# Mutating a nanobody against a helical TetR surface

A helical surface that mixes charged side chains with hydrophobic ones poses an awkward problem: a binder has to cover the greasy parts without stripping water from charges it cannot pair. Here that surface belonged to the TetR family transcriptional regulator C-terminal domain-containing protein from Yinghuangia, and the binder was a nanobody. Every structure and binding outcome below was computed, not measured.

Target sequence: MLSHDRARRGPADPQRRERVIAATEEVLLAHGLEGLTHRAVAKQADVPLGSTTYYFATLGDLRHAALQRVVRRYVGWMHGWAEELGRPSPEELATALTDLIVMAHRDHRHQVVVDFELSVAAMRHPELRELATVYTTATVAMLSRMTSPATALALTAAMDGLSMLGLVSPEPLAPEQIRGAFLAILRADAAAGTGDQ

Starting nanobody: QVQLVESGGGLVQAGGSLRLSCAASGFISNIVEAGWYRQAPGKEREFVAAIFVEVDVTYYADSVKGRFTISRDNAKNTVYLQMNSLKPEDTAVYYCAVYRREGILSLDLHAYWGQGTQVTVSS

Modelled complex:
């Protein structure tokens, strides 16, 4: 007779926990936030329903874990991008930010949509608010290495706004329009910074 | 590829303090986030605190804000959790986790977990 204690506790496998989180993101990609249920996630992860509720008792817990995974991926990607860019001129930074949006929409559009859906959901779900703030704080911190903190905040807001506009527009925004918006911000900062030198 | 060893757990009176350490070894480049999770008896594992190591940005669960501080020492490849004003409800096994980017152009992150260290807070 095998021990019944292990069966009663269910699986405590960290790899299974990570599979459940990854499955949650995939459910969001396929069905949006409204399609998110423990059953849908268990099916996607190919695990018993009890495994999903063992690791994540509520849908709020699943949403938090999914947003954390999204933010983690974003921060990792942005850090690699920022390291490669170094300390660019205003023109170089405007081009790099434009290319980032264009590439994300071309190659990772569904992921960008999920990122916005979860970030907007933080408005109604307190368990998401702290983590959604990390997204903004991390972006501002990385851009602040290249410009002033105030300009970094403005660029961060512009990245989010231009990305959303591109997602909802029937036609993609022209890269020149995107770049022009970033340059307007950067040239205003350069004029102010020159006065302070 | 990454091995994590937690230490610093133990028994402490309510109101006391403990400092947990998580030493990372192996292939430790490209760690994006390091964090602490805990699992109390009869409960699921929950998030406690994390640091995005490359931008040095921290965040905390509401239940520990103002009491716990996450920090790191790059020279020792170690992440710390300073736990102050401990309460009986902080009693749990505390797990260290890191998320590592597995390739230069990969969006995939791999999670590595420690074995856990017990923290017991008596009233």
């Amino acid at each position: 007779m095998l021990s019944h204690d292990r069966a009663r506790r269910g699986p405590a496998d960290p790899q299974r926990r990570e599979r459940v989180i990854a499955a949650t993101e995939e459910v969001l990609l396929a069905h949006g936030l409204e399609g998110l249920t423990h059953r849908a996630v268990a099916k996607q992860a190919d695990v018993p329903l009890g495994s999903t509720t063992y690791y994540f008792a509520t849908l709020g817990d699943l949403r938090h874990a999914a947003l954390q995974r999204v933010v983690r991926r974003y921060v990792g990607w942005m850090h690699g991008w920022a390291e490669e860019l170094g300390r660019p001129s205003p023109e170089e930074l405007a081009t790099a930010l434009t290319d980032l949006i264009v590439m994300a929409h071309r190659d990772h559009r569904h992921q960008v949509v999920v990122d916005f859906e979860l970030s907007v959901a933080a408005m109604r779900h307190p368990e998401l608010r702290e983590l959604a703030t990390v997204y903004t704080t991390a972006t501002v911190a990385m851009l602040s290495r290249m410009t002033s903190p105030a300009t970094a905040l403005a660029l961060t807001a512009a990245m989010d706004g231009l990305s959303m506009l591109g997602l909802v527009s029937p036609e993609p925004l022209a890269p020149e329009q995107i770049r022009g918006a970033f340059l307007a911000i950067l040239r205003a900062d350069a004029a102010a910074g020159t006065g302070d030198q | 590829q990454v091995q994590l060893v937690e230490s610093g757990g133990g028994l402490v009176q309510a109101g006391g303090s403990l400092r947990l350490s998580c030493a990372a070894s192996g292939f430790i480049s490209n760690i994006v986030e390091a964090g602490w999770y805990r699992q109390a008896p009869g409960k699921e594992r929950e998030f406690v605190a994390a640091i995005f190591v490359e931008v040095d940005v921290t965040y905390y669960a509401d239940s520990v804000k103002g009491r716990f501080t996450i920090s790191r020492d790059n020279a020792k490849n170690t992440v710390y959790l300073q736990m102050n004003s401990l309460k009986p409800e902080d009693t749990a096994v505390y797990y260290c986790a890191v998320y590592r980017r597995e390739g230069i152009l990969s969006l995939d992150l791999h999670a590595y977990w420690g074995q856990g260290t017990q923290v017991t807070v008596s009233s």

Numbering runs sequentially along each chain, without an antibody scheme. Mutations are always in the binder, and "the parent" means the best design up to that point.

## 1. V55T and Y59R

With V55T and Y59R, predicted affinity worsened sharply, and no reliable pose emerged. In the parent's CDR2, V55 had rested on target A138 and M142, while Y59 had hydrogen-bonded to target Q68 and lain against E130 and L131. Threonine brought a hydroxyl to a nonpolar spot and arginine removed an aromatic ring, so either could have been responsible.

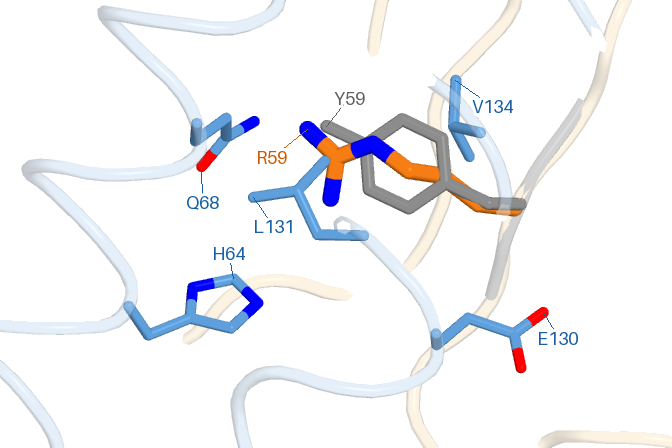
Y59R overlaid on the parent's pose near target Q68, E130 and L131, with the old side chain gray, the new one orange and target residues blue. The close-ups each come from a single predicted structure, whose polar contacts are dashed; the discussion ignores those that don't recur across predictions.

## 2. F52L and Y59W

In the model, F52L and Y59W made the binder far less sticky. F52, in CDR2, had spanned target V71, R72, V75 and V134, whereas leucine reached only V75. W59 kept the tyrosine's packing and added target V134, but lost the hydrogen bond to Q68. With both changed, the cost could not be assigned to one.

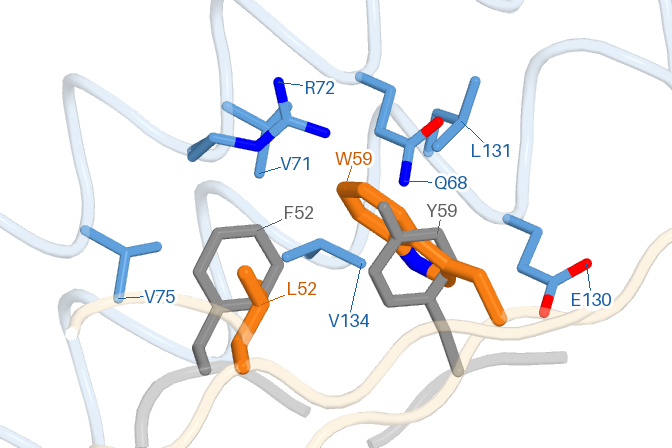
F52L and Y59W among target Q68, V71, V75 and V134.

## 3. F52Y and L109R

F52Y with L109R was a large predicted loss for binding, leaving no dependable pose. Tyrosine added a hydroxyl to a ring surrounded largely by target valines. In CDR3, L109 had leaned on target R72, so arginine there would have put two positive charges together. Both were plausible penalties.

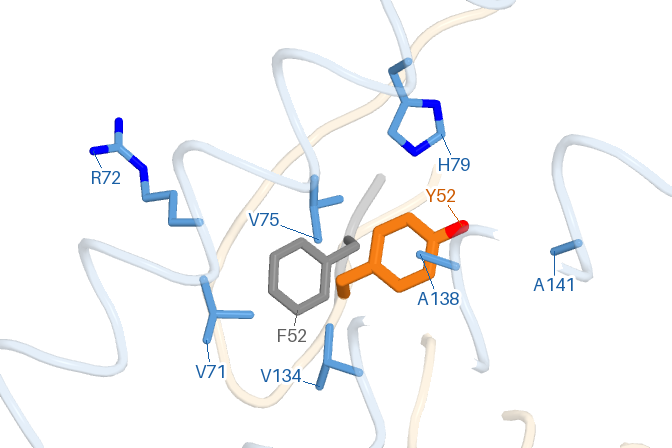
F52Y near target V71, R72, V75 and V134.

## 4. V55D and L107R

The V55D and L107R mutations severely compromised predicted affinity, and the binder could not be placed with confidence. Aspartate would have carried a charge onto target A138 and M142, where shedding its water is expensive. Arginine replaced a CDR3 leucine lying on target R73 and W77, possibly adding repulsion from R73.

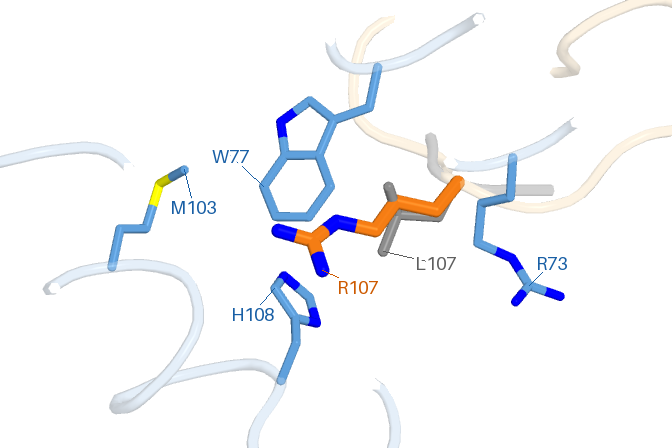
L107R overlaid on the parent's pose beside target R73 and W77.

## 5. L107H and L109D

With L107H and L109D, predicted affinity was roughly maintained. Histidine took over the leucine's packing on target R73 and W77, and D109 stayed against target R72 while forming a salt bridge with it. That pairing brought no net benefit, perhaps because exposed salt bridges barely repay their desolvation. The parent stayed.

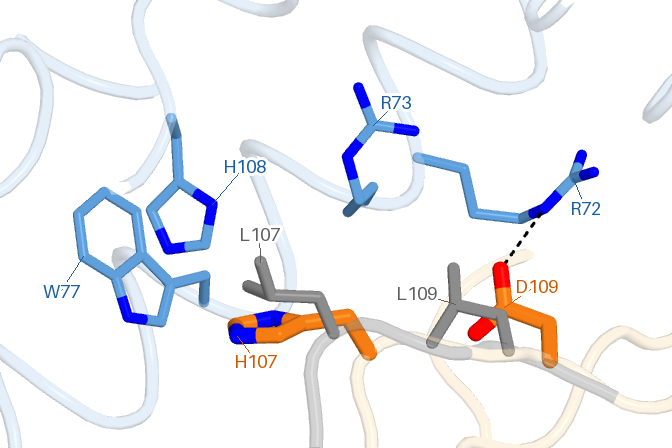
L107H and L109D beside target R72, R73 and W77.

## 6. R101G and A111G

R101G and A111G rendered the modelled binder less sticky. R101 had hydrogen-bonded to the backbone of target G76, which glycine only grazed. Position 111 made no lasting contact before or after. The missing bond was the visible change, though two new glycines may also have loosened CDR3.

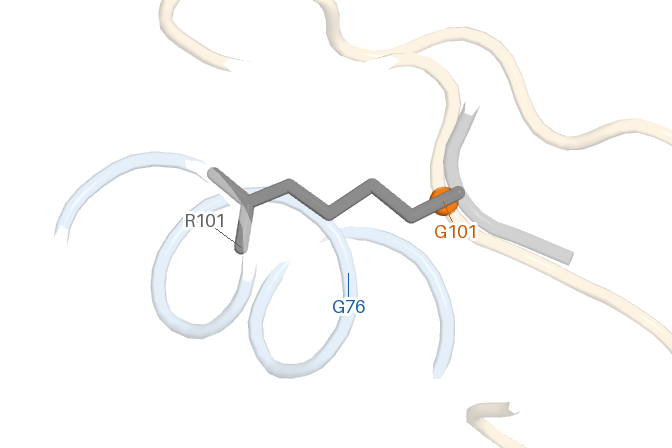
R101G near target G76, with the parent overlaid on the mutant's pose.

## 7. I104K and L107P

I104K with L107P was predicted to be about binding-neutral. I104, in CDR3, had made no steady contact, while lysine reached target E84. Proline still sat on target R73 and W77, suggesting that this spot accepted quite different uncharged shapes. Neither mutation was kept.

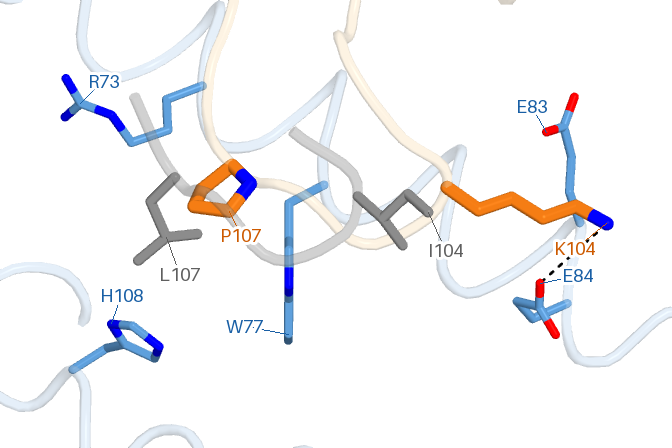
I104K and L107P near target R73, W77, E83 and E84.

## 8. R101F and A111Y

The R101F and A111Y mutations badly compromised predicted affinity, with no credible pose. Phenylalanine could not replace the arginine's hydrogen bond to the target G76 backbone. Tyrosine also put a large ring where a small alanine had sat without steady contact, so crowding was another possible cause.

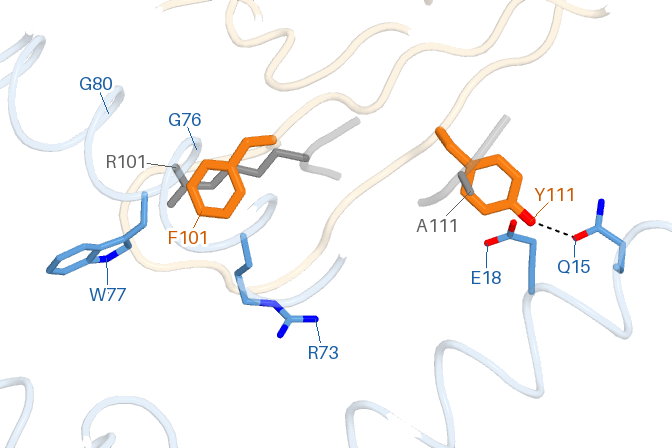
R101F and A111Y near target E18, G76 and W77.

## 9. F52L and T58Y

With F52L and T58Y, predicted affinity improved. Leucine again kept only target V75 from the phenylalanine's contacts, and Y58 brushed target E130 and V134, where threonine had made no steady contact. Elsewhere, binder V55 reached V75 and the binder Y60 backbone hydrogen-bonded to E130, although binder E33 lost its bond to target Q68.

CDR2 may have settled differently, but the contacts did not clearly explain the gain. Since F52L was acceptable here, Y59W became the likelier culprit in mutant 2. This mutant became the parent.

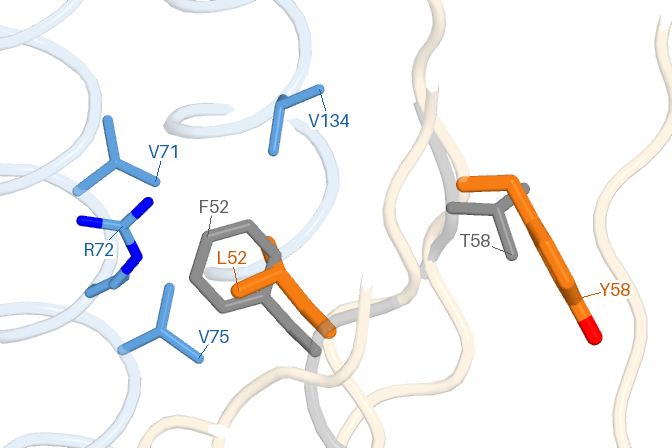
F52L and T58Y near target V71, R72, V75 and V134.

## 10. V32F and L105I

In the model, V32F and L105I made the binder much less sticky, and no convincing pose remained. V32, in CDR1, had lain against target G76, where a close approach to the helix probably left little room for a ring. L105, in CDR3, had touched target G80 and E84, and isoleucine's branching could have disturbed that fit.

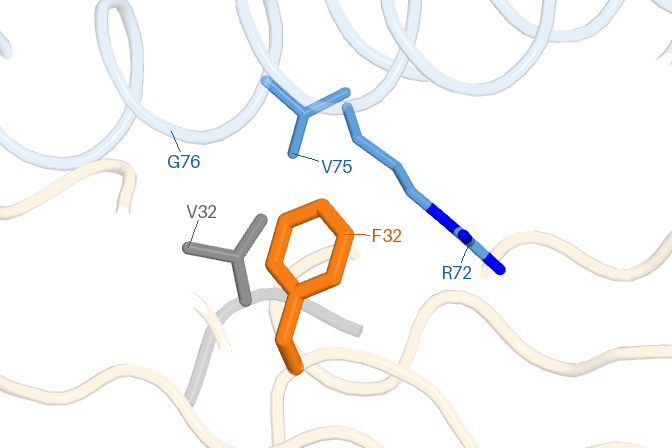
V32F facing target R72, V75 and G76.

## 11. R101G and L105F

R101G with L105F was a major predicted loss for binding, with no trustworthy pose. Glycine removed both the hydrogen bond and the packing at target G76, while phenylalanine added bulk beside target G80 and E84. Every mutant lacking R101 had lost ground, although each carried a second change.

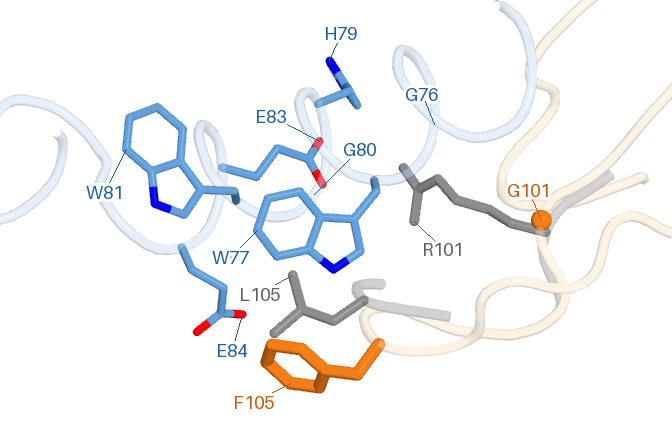
R101G and L105F overlaid on the parent's pose near target G76, G80 and E84.

## 12. Y58P and I104K

The Y58P and I104K mutations boosted predicted affinity. In this parent I104 had touched target E83, and lysine kept that contact while adding a salt bridge. P58 only skimmed target E130 and V134, as tyrosine had, but binder L52 picked up target V71 and binder D62 no longer sat near the like-charged E130.

Lysine suited the acidic patch, and proline may have stiffened CDR2. I104K had brought no net gain in mutant 7, so the salt bridge could not simply take the credit. Both mutations were carried forward.

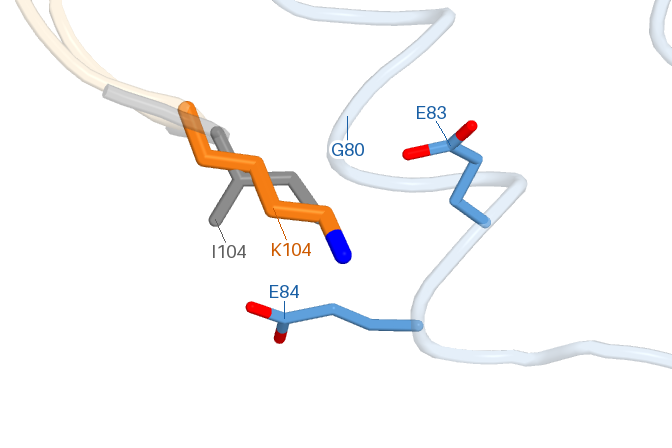
I104K beside target G80, E83 and E84.

## 13. S29D and E54F

With S29D and E54F, predicted affinity was essentially maintained. Position 29, in CDR1, had no steady contact either way. E54, in CDR2, had rested on target H79; phenylalanine kept that, extended to G76 and made a backbone hydrogen bond to target R145. The wider coverage gave no net advantage, and the parent stayed.

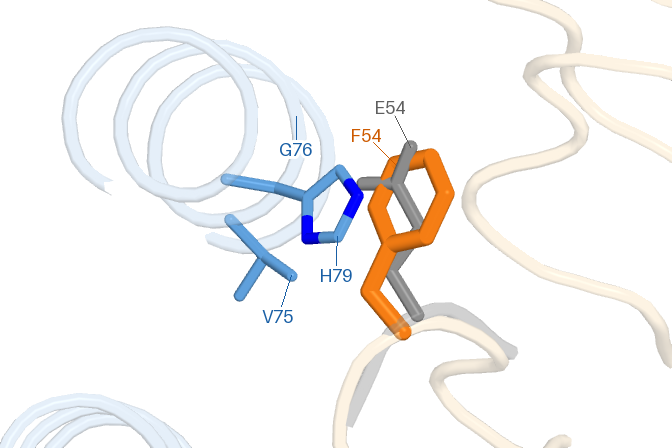
E54F against target V75, G76 and H79.

## 14. L105H and L109Y

L105H and L109Y left the modelled binder about as sticky as before. Histidine gave up the leucine's packing on target W77 and G80 and barely reached E84. Y109 kept the contact with target R72, added R73 and hydrogen-bonded to the R72 backbone, but binder V32 and Y37 lost their contacts with R72. Gains and losses apparently cancelled, and neither mutation was kept.

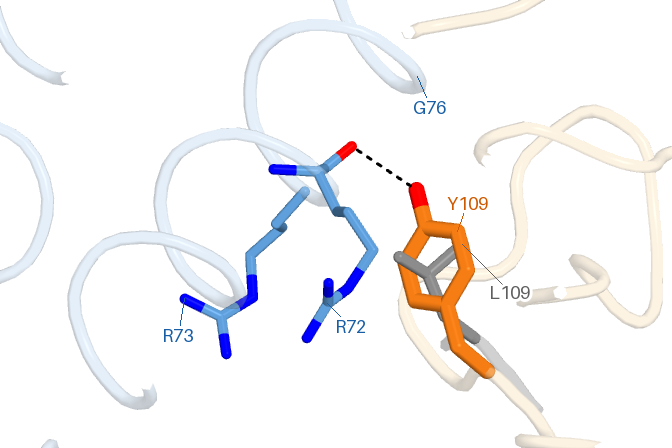
L109Y beside target R72, R73 and G76.

## 15. V32T and H110S

V32T with H110S was a predicted loss for binding. Threonine stayed on target G76 but lost the valine's packing on R72, perhaps because a hydroxyl is a poor partner for that arginine's hydrocarbon stem. Position 110 made no steady contact in either form, though an effect on CDR3's shape remained possible.

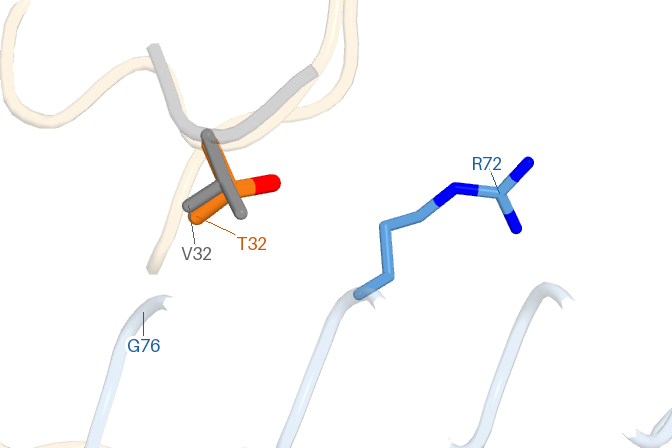
V32T next to target R72 and G76.

## 16. E54F and L109S

The E54F and L109S mutations raised predicted affinity. F54 covered target V75 and G76 as well as the glutamate's old partner, H79. Serine largely withdrew from target R72, and neighbouring binder D108 gained a salt bridge to target R69. Binder Y37 lost its hydrogen bond to R72.

E54F had made no net difference alongside S29D, so the smaller residue at 109 may have let the ring and CDR3 settle better together. This pair joined the parent.

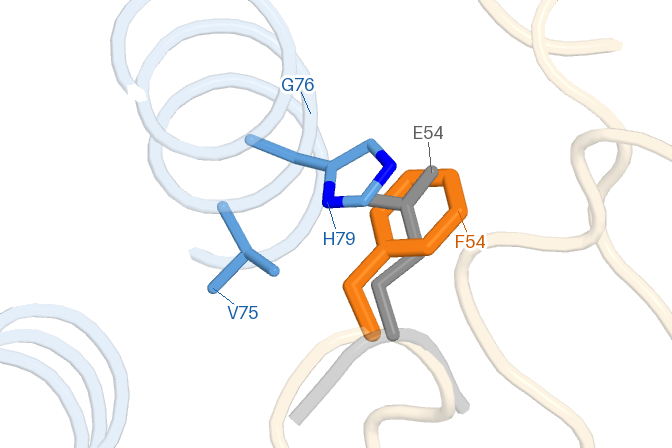
E54F over target V75, G76 and H79.

## 17. L52I and A111R

With L52I and A111R, predicted affinity worsened greatly. Isoleucine held target V75 but lost V71. A111 had packed on target E18, and arginine formed a salt bridge there instead, while binder V32 and E33 lost their packing on target R72. The branched isoleucine or the long arginine may have shifted the binder at a cost the new charge pair could not cover.

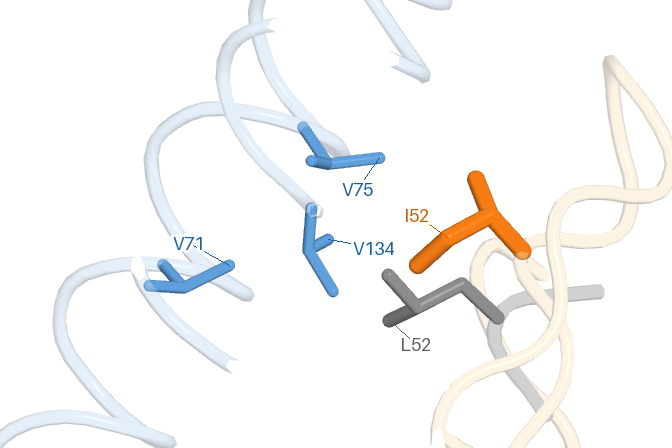
L52I near target V71, V75 and V134.

## 18. L52F and V55A

In the model, L52F and V55A made the binder less sticky. Phenylalanine added target R72 and V134 to the leucine's V71 and V75, but alanine lost target M142 and scarcely touched A138. Binder F54 traded target V75 and G76 for M142 and R145. An underfilled patch at position 55 was a reasonable explanation, though restoring F52 may have contributed.

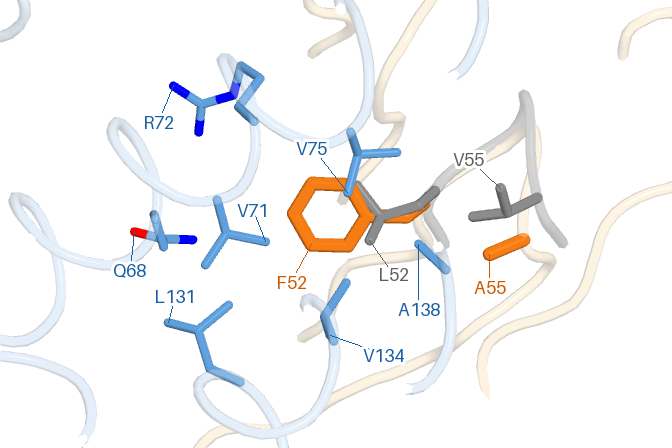
L52F and V55A near target V71, V75, V134 and A138.

## What this target wants from a binder

Mutant 16 was the best overall, with a confidently modelled interface and far better predicted binding than the start. It carried F52L, E54F, T58P, I104K and L109S.

Final nanobody: QVQLVESGGGLVQAGGSLRLSCAASGFISNIVEAGWYRQAPGKEREFVAAILVFVDVPYYADSVKGRFTISRDNAKNTVYLQMNSLKPEDTAVYYCAVYRREGKLSLDSHAYWGQGTQVTVSS

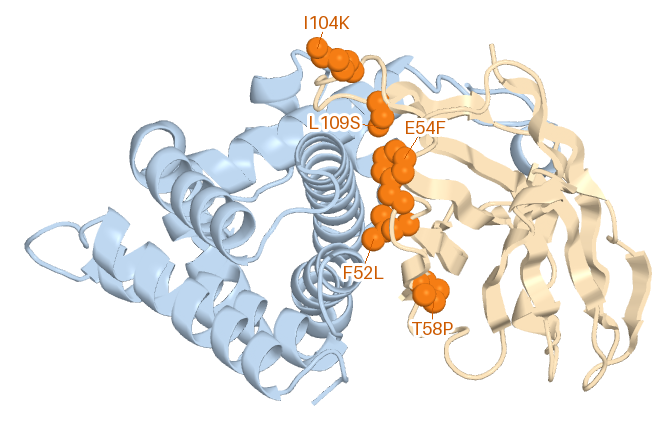
The final complex, with the target pale blue, the binder pale orange and side chains that differ from the start as orange spheres.

Mutations always came in pairs, so preferences at single positions are inferences. The predictions favor a nonpolar CDR2 face: binder L52 on target V71 and V75, F54 across V75, G76 and H79, and V55 on A138 and M142. They also favor keeping binder V32 against target R72, Y59 hydrogen-bonded to Q68, and R101 bonded to the G76 backbone.

Around that core, the final model paired binder E33 with target R72, D108 with R69, and K65 with E130, while framework Y37 and F47 met target Q68. Position 107 tolerated several uncharged side chains, and 109 accepted acidic, aromatic or small ones. P58 and K104 arrived together, but neither was a steady contact in the final model.

The predictions argue against polar or undersized residues at binder position 55, replacing V32, Y59 or R101, bulk at 111, and arginine at 107 or 109 beside the target's own arginines. An extra salt bridge or a wider contact patch did not reliably improve predicted binding.